# Mutating a nanobody against a bacterial plasmid stabilization protein

Target, a bacterial plasmid stabilization protein: MNIVLHKDFIKAYKKLRSAQREKFKERRNLFLENPFHPILHNHSLQGRFYGYRSINVAGDLRVIYKMISEDTCLFVTIDTHSNLYQ

Starting nanobody, numbered sequentially along the chain: QVQLVESGGALVQPGGSLRLSCAASGFTRRYSVLRWYRQAPGKEREWVAGMDLGNGRTSYEDSVKGRFTISRDDARNTVYLQMNSLKPEDTAVYYCNVVLREDYWGQGTQVTVSS

Folding the sequences together gives this model.
Amino acid sequence: MNIVLHKDFIKAYKKLRSAQREKFKERRNLFLENPFHPILHNHSLQGRFYGYRSINVAGDLRVIYKMISEDTCLFVTIDTHSNLYQ
Amino acid sequence: QVQLVESGGALVQPGGSLRLSCAASGFTRRYSVLRWYRQAPGKEREWVAGMDLGNGRTSYEDSVKGRFTISRDDARNTVYLQMNSLKPEDTAVYYCNVVLREDYWGQGTQVTVSS
Repeated sequence: MNIVLHKDFIKAYKKLRSAQREKFKERRNLFLENPFHPILHNHSLQGRFYGYRSINVAGDLRVIYKMISEDTCLFVTIDTHSNLYQ
Repeated sequence: QVQLVESGGALVQPGGSLRLSCAASGFTRRYSVLRWYRQAPGKEREWVAGMDLGNGRTSYEDSVKGRFTISRDDARNTVYLQMNSLKPEDTAVYYCNVVLREDYWGQGTQVTVSS
């Protein structure tokens, strides 16, 4: 499983606090081991995020992603649930 | 190379119907969701509908549900948006969109609903 980062993800990631970045790295490593580990709450999205999936990082912080091939996923953005659904 | 070209926009009367086409090629369809967006003058671009090109499942924004239908012709690499019971509020430029490693947009097609 390979992860590539969308420019929007990189931009959002740079705005995170240090603790949030460390938690992301932990959850990213868990995702690479088992993308459907229960703590990730991996689920498909609807509405304007139709075709994407969400995984939980910490509290209300989410990563939005999609598969772009059999072995590669694209991390599209990282943000709080409230900001994603404004 | 990804190519998205919308067509079929026209002037129609309220209550009328129109079918838009998105000629969509140059990408692996199994991992793609083709989306229709629209943008009215002075407004932000808004999501209208989407089709997962891998499994054919569709989703619609609430205000168009029951009036708009996505379909496709895989032999022609074309996705359609059938728009029925058109309202003046549906007036906009309509775009098709695919997100792969990059975001891809067509140039848009104008739909005008006016008496």

All structures and binding effects here come from calculation, not from measurement.

## Candidate 1: R to L at position 35

In the starting binder, R35 of CDR1 lies against target Y52 and hydrogen-bonds to it and to the backbone of target Y50. The mutation is predicted to destabilize the complex greatly, so the starting design remains the current lead. No reliable pose emerges, plausibly because the shorter, nonpolar side chain cannot make those bonds.

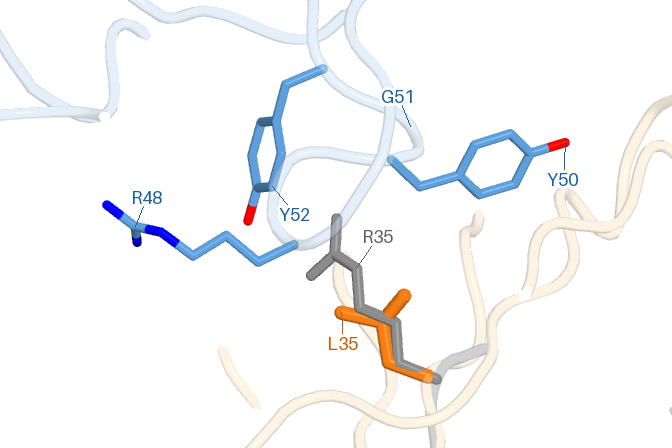
R to L at position 35, overlaid on the earlier pose near target Y50 and Y52, with the old side chain gray, the new one orange and target residues blue. Here and below, any dashes link polar atoms that lie close in one sampled model; the text follows the consensus of the predictions, so the two can differ.

## Candidate 2: Y to F at position 31, T to S at position 58

Binder Y31 rests along target M67 to E70, hydrogen-bonding to the E70 backbone and, through its own backbone, to K66. Binder T58 in CDR2 grazes target Y50. The calculation favors the pair, which becomes the current lead. F31 keeps everything except the bond to E70, and S58 stays peripheral. The hydroxyl of Y31 seems dispensable, though the contacts do not explain the gain.

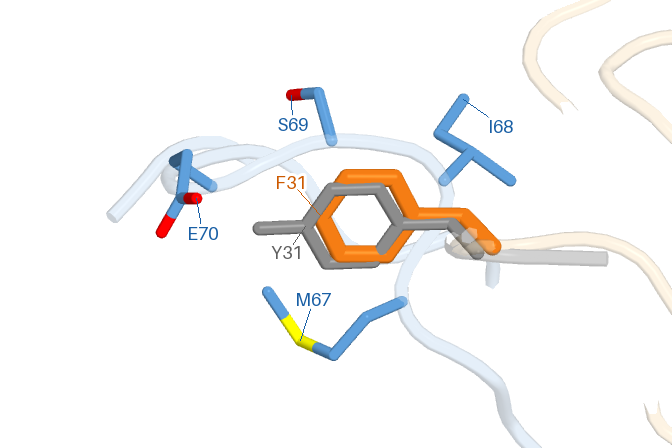
Y to F at position 31, beside target M67, I68, S69 and E70.

## Candidate 3: F to S at position 31, L to I at position 100

Binder F31 covers target M67 to E70, while L100 in CDR3 only brushes target H6 and L74. A large predicted loss follows, and neither mutation is kept. The binder cannot be placed with confidence. Losing the ring's packing surface is a likely cause, but I100 may contribute.

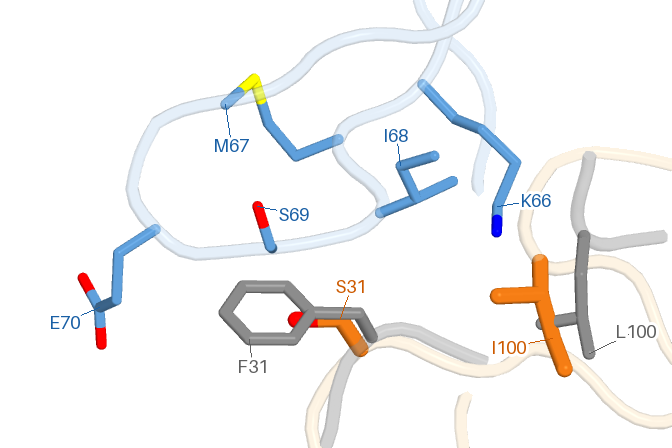
F to S at position 31 and L to I at position 100, overlaid on the earlier pose near target K66 to E70.

## Candidate 4: F to W at position 31, D to F at position 103

Binder F31 lies along target M67 to E70, and binder D103 hydrogen-bonds to target H6 near the like-charged D8. This candidate is strongly disfavored by the calculation. W31 keeps the same partners, F103 meets H6 without the hydrogen bond, and binder V99 gains packing against target K66. The lost bond or the bulkier rings may outweigh any relief of charge repulsion.

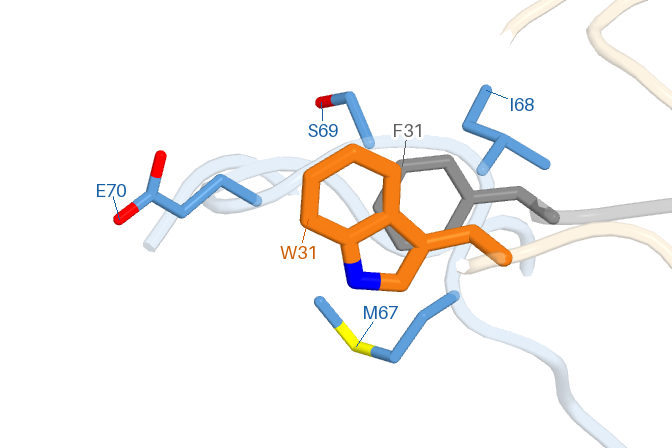
F to W at position 31, beside target M67 to E70.

## Candidate 5: V to G at position 99, L to F at position 100

The backbone of binder V99 hydrogen-bonds to target K66, and binder L100 has only glancing contact with target H6 and L74. The result is a large predicted gain, and both mutations enter the current lead.

The pose shifts. F100 nestles among target F49, Y52, I64, T77 and L84 and makes a backbone hydrogen bond to Y52, which G99 just grazes. Binder F31 trades target M67 for L74, and binder V33 reaches target Y52. Binder R30 takes over the backbone bond to K66 from F31, giving up a salt bridge to target E70. Burying a ring in this largely hydrophobic pocket probably helps, and G99 may give the loop the freedom to reach it.

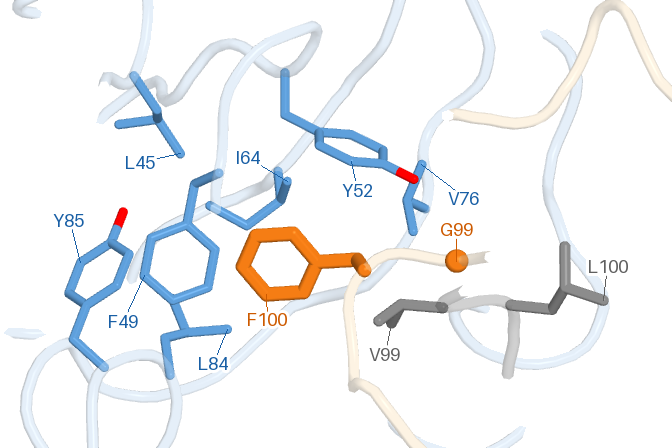
L to F at position 100 and V to G at position 99 near target F49, Y52 and I64, with the old binder overlaid on the new pose.

## Candidate 6: V to Y at position 33, G to V at position 50

Binder V33 sits against target G51, Y52 and K66, and binder G50 skims target Y50. Together the mutations are predicted to destabilize the complex severely. The binder adopts a different pose, with Y33 on target M1, P35 and F36 and V50 near N34 and F36. The former interface may lack room for one or both larger side chains.

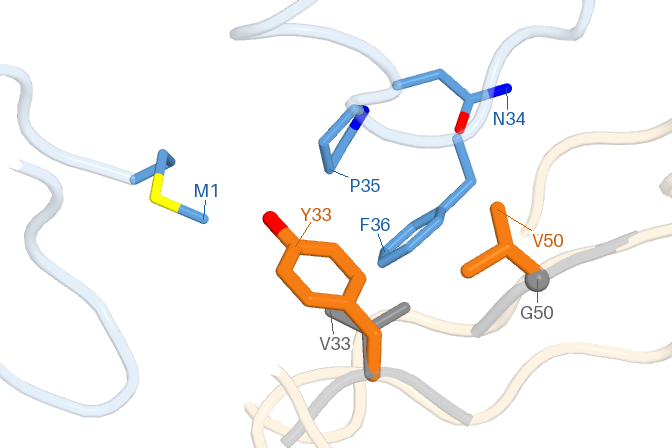
V to Y at position 33 and G to V at position 50 near target M1, N34, P35 and F36, with the old binder overlaid on the new pose.

## Candidate 7: S to G at position 58, F to N at position 100

Binder S58 hardly reaches target Y50, whereas binder F100 fills the pocket around target F49, Y52 and I64. The calculation strongly disfavors the pair and finds no dependable pose. A small polar amide is probably a poor substitute for a buried ring, although G58 could share the blame.

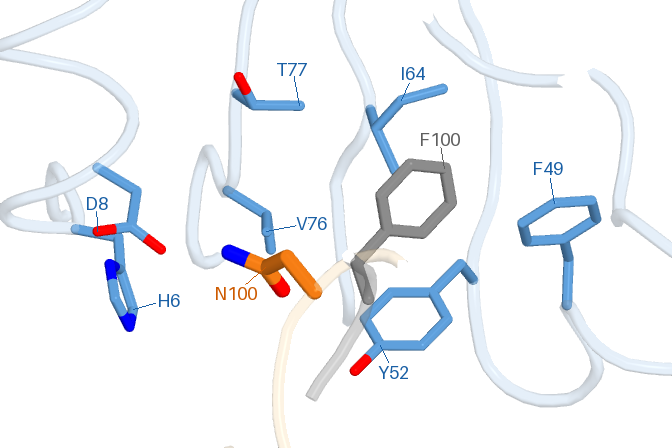
F to N at position 100, overlaid on the earlier pose near target F49, Y52 and I64.

## Candidate 8: F to M at position 100

Binder F100, in contact with target F49, Y52, I64, T77 and L84, now changes alone. The outcome is a predicted loss, so F100 stays. M100 retains F49, Y52 and I64 and adds V76, but loses T77, L84 and the backbone bond to Y52. Binder R101 also loses its hydrogen bond to the target N83 backbone. A flexible hydrophobic chain apparently fills this pocket less well than a flat, rigid ring.

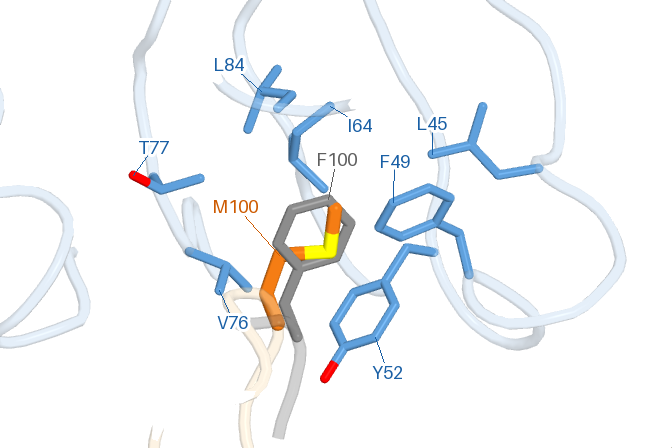
F to M at position 100, among target F49, Y52, I64 and V76.

## Candidate 9: G to M at position 99, E to D at position 102

Binder G99 grazes target Y52, and binder E102 forms a salt bridge with target R48. The predicted loss is large. M99 presses on target Y52 and K66, while D102 leaves R48 and only brushes H6. The pose shifts, and CDR1 reverts to contacts it had before candidate 5. This suggests that bulk at position 99 opposes the newer arrangement, though D102 is not tested separately.

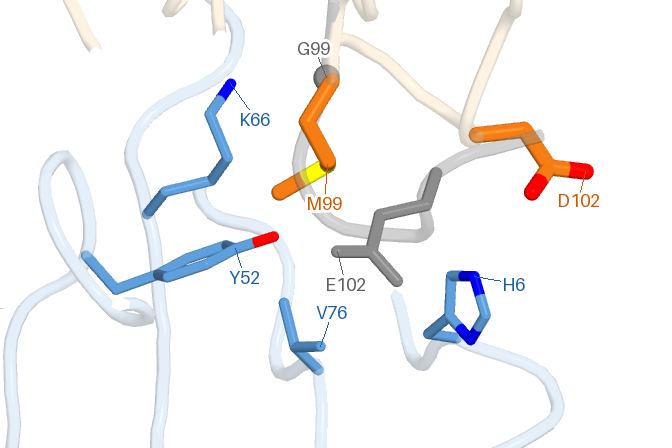
G to M at position 99 and E to D at position 102 near target H6, Y52 and K66, with the old binder overlaid on the new pose.

## Candidate 10: R to I at position 35, G to Y at position 99

In the current lead, R35 hydrogen-bonds to the target R48 backbone, and G99 lies at the edge of target Y52. The combination is heavily disfavored by the calculation, with no trustworthy pose. Removal of the polar contact, crowding at position 99 or both could be responsible.

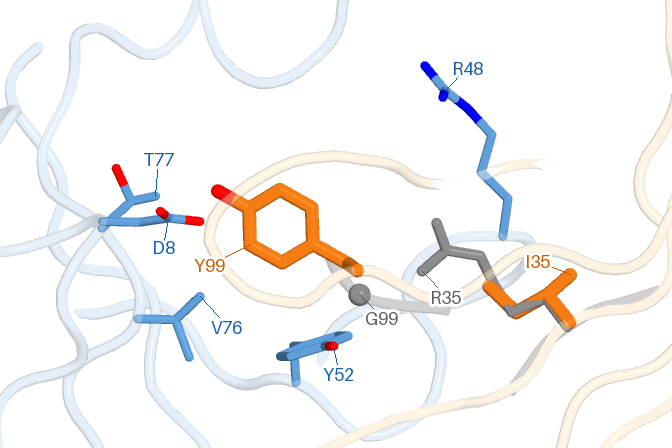
R to I at position 35 and G to Y at position 99, overlaid on the earlier pose near target R48 and Y52.

## Candidate 11: E to T at position 102

Binder E102 pairs with target R48 in a salt bridge. The mutation is predicted to stabilize the complex and joins the current lead. T102 hydrogen-bonds to target D8 through both side chain and backbone. Binder R101 settles against D8 and releases target N83, while binder F100 exchanges target L84 for V76 and loses its backbone bond to Y52. A short, neutral hydroxyl side chain probably lets the loop approach an acidic residue that would repel E102.

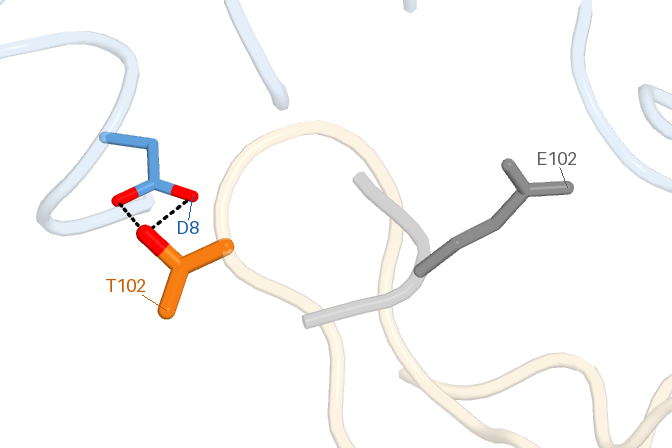
E to T at position 102 beside target D8, with the old binder overlaid on the new pose.

## Candidate 12: F to Y at positions 31 and 100

Binder F31 touches target I68 and L74, and binder F100 touches target F49, Y52, I64, V76 and T77. Adding the hydroxyls is disfavored by the calculation. Y31 keeps its partners. Y100 gains hydrogen bonds with Y52 and the L84 backbone, and contacts L84 in place of V76 and T77. The new bonds may not repay the cost of moving a hydroxyl out of water at either site.

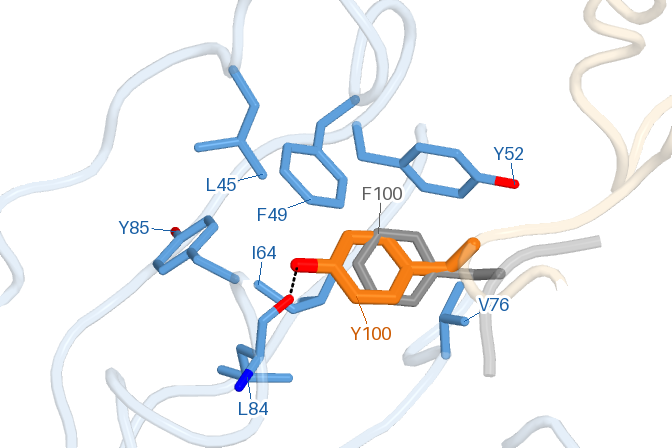
F to Y at position 100, among target F49, Y52, I64 and L84.

## Candidate 13: F to P at position 31, S to Q at position 32

Binder F31 leans on target I68 and L74, and its neighbor S32 just reaches target K66. These mutations are predicted to destabilize the complex sharply, and the pose is uncertain. P31 removes the aromatic ring and restricts the backbone, which may distort CDR1, while Q32 may crowd it.

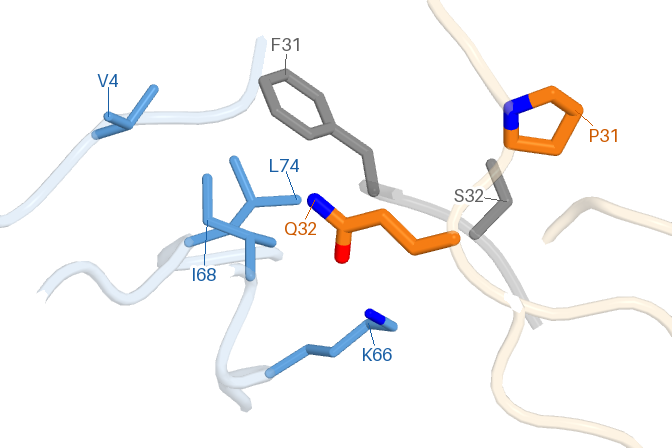
F to P at position 31 and S to Q at position 32, overlaid on the earlier pose near target K66, I68 and L74.

## Candidate 14: S to R at position 59, F to L at position 100

Binder S59 rests on target Y50, and binder F100 occupies the hydrophobic pocket. The pair brings a large predicted loss. R59 still meets Y50, and L100 keeps target F49, Y52, I64 and V76 but not T77. Added contacts elsewhere with target R48 and Y50 do not compensate. L100 may underfill the pocket, and the long, charged R59 may carry its own cost.

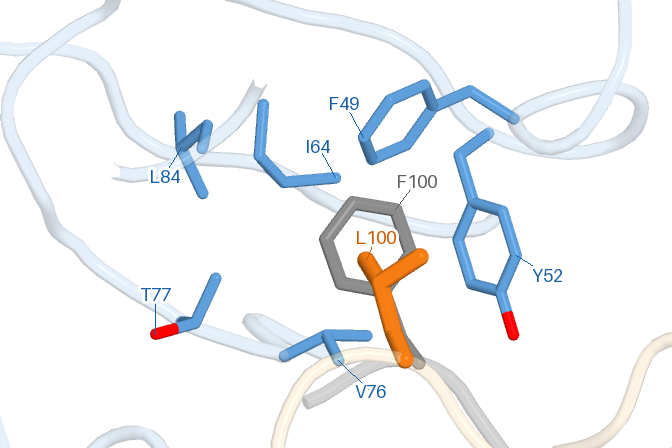
F to L at position 100, among target F49, Y52, I64, V76 and T77.

## Candidate 15: R to H at position 30, S to R at position 32

Binder R30 lies on target I68 and hydrogen-bonds to its backbone. It also makes a backbone bond to target K66, which binder S32 skims. The calculation strongly disfavors this candidate and yields no reliable placement. H30 may be too short to hold I68, and R32 could be repelled by K66.

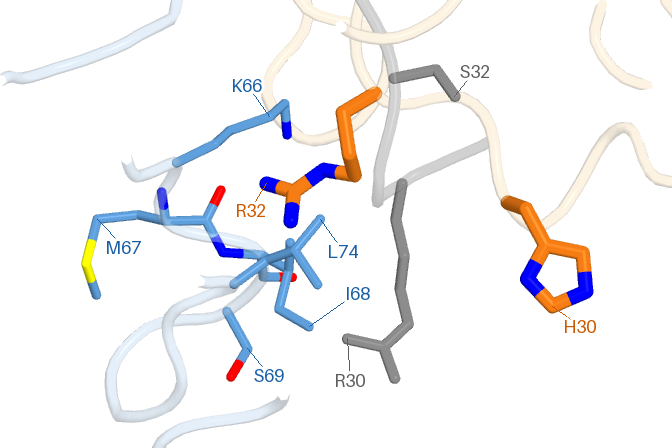
R to H at position 30 and S to R at position 32, overlaid on the earlier pose near target K66 and I68.

## Candidate 16: S to G at position 32, S to N at position 59

Binder S32 has marginal contact with target K66, and binder S59 sits against target Y50. Replacing both is predicted to destabilize the complex greatly. The new residues keep those contacts, but binder R101 and T102 release target D8 as F100 regains target L84 and its bond to Y52. Losing D8 may matter, though the local contacts do not explain why it happens.

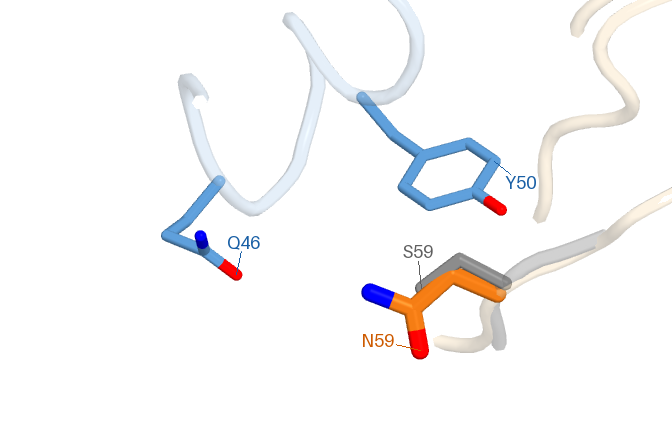
S to N at position 59, beside target Q46 and Y50.

## Candidate 17: S to T at position 32, R to K at position 35

Binder S32 grazes target K66, and binder R35 now only brushes target R48 and Y52. Predicted stability is essentially unchanged, and the current lead stays. T32 and K35 remain in light contact with K66 and R48 respectively, while binder V33 adds target Y50. These conservative mutations are probably tolerated because they preserve a small hydroxyl side chain and a positive charge.

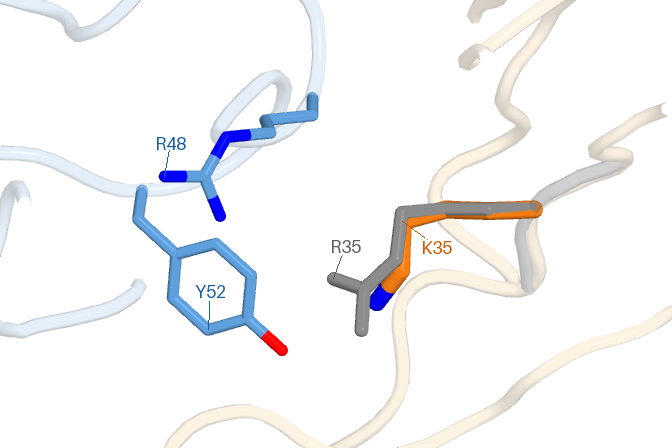
R to K at position 35, beside target R48 and Y52.

## Candidate 18: R to K at position 30, R to G at position 57

Binder R30 engages target K66 and I68, while binder R57 scarcely meets target Y50. The calculation disfavors the pair. K30 keeps the backbone bond to K66 but neither packs against nor bonds to I68, and CDR3 lets go of target D8. Charge alone may not replace the broad guanidinium group of R30, though G57 could also loosen CDR2.

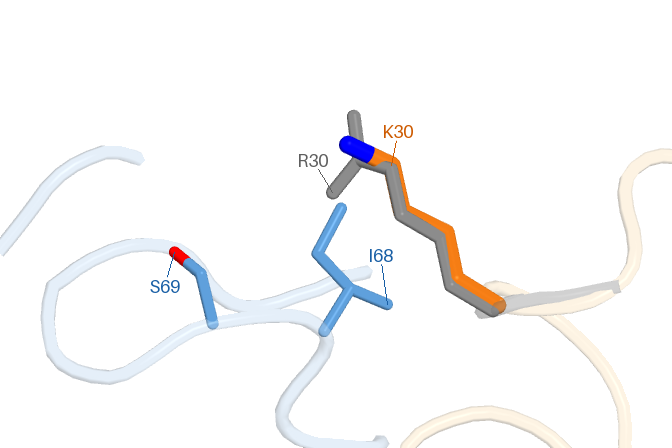
R to K at position 30, beside target I68 and S69.

## Candidate 19: R to K at position 35, G to L at position 50

Binder R35 lightly touches target R48 and Y52, as binder G50 does target Y50. A large predicted loss results. K35 bonds to the R48 backbone, and L50 presses on R48 and Y50. Binder F100 gains target L84 and Y85 but loses V76, binder V33 loses target G51, and binder R101 loses target D8. Since K35 is tolerated in candidate 17, bulk at position 50 is the likelier cause.

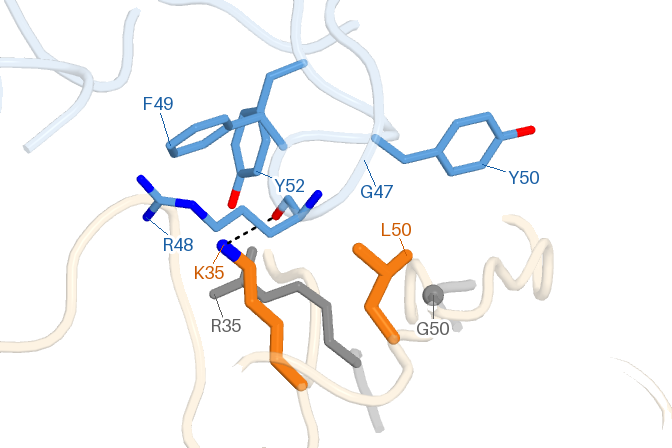
G to L at position 50 and R to K at position 35, near target R48, Y50 and Y52.

## The final design

Candidate 11 is the best overall, with a large predicted gain over the start and a confidently modelled interface. It carries Y to F at position 31, T to S at position 58, V to G at position 99, L to F at position 100 and E to T at position 102.

Final sequence: QVQLVESGGALVQPGGSLRLSCAASGFTRRFSVLRWYRQAPGKEREWVAGMDLGNGRSSYEDSVKGRFTISRDDARNTVYLQMNSLKPEDTAVYYCNVGFRTDYWGQGTQVTVSS

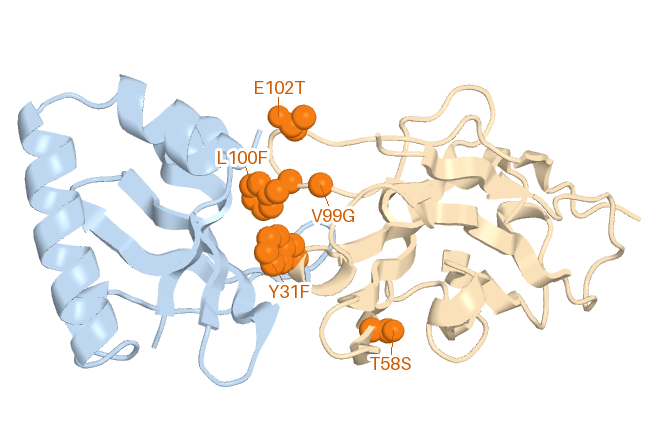
The final complex, with the target pale blue, the binder pale orange and side chains that differ from the start as orange spheres.

## What this target wants from a binder

In CDR3, the predictions favor a nonpolar aromatic ring at position 100, seated among target F49, Y52, I64, V76 and T77, with G beside it at position 99. They prefer a small hydrogen-bond donor, T, at position 102 facing target D8. Binder R101 also touches D8 and forms a salt bridge with target D79.

In CDR1, the favored design places R30 against target K66 and I68, F31 on I68 and L74, and a compact V33 on G51, Y52 and K66. Binder W47 on target G47 and R48, binder S59 on target Y50, and a salt bridge from binder D52 to target K66 complete the modelled interface.

The predictions argue against bulk at binder positions 33, 50 and 99, nonpolar replacements at 35, and the tested substitutes for R30, F31, S59 and F100. Most of these warnings come from paired mutations, so individual blame is uncertain. Extra contacts alone do not assure a predicted gain, especially when they displace existing ones.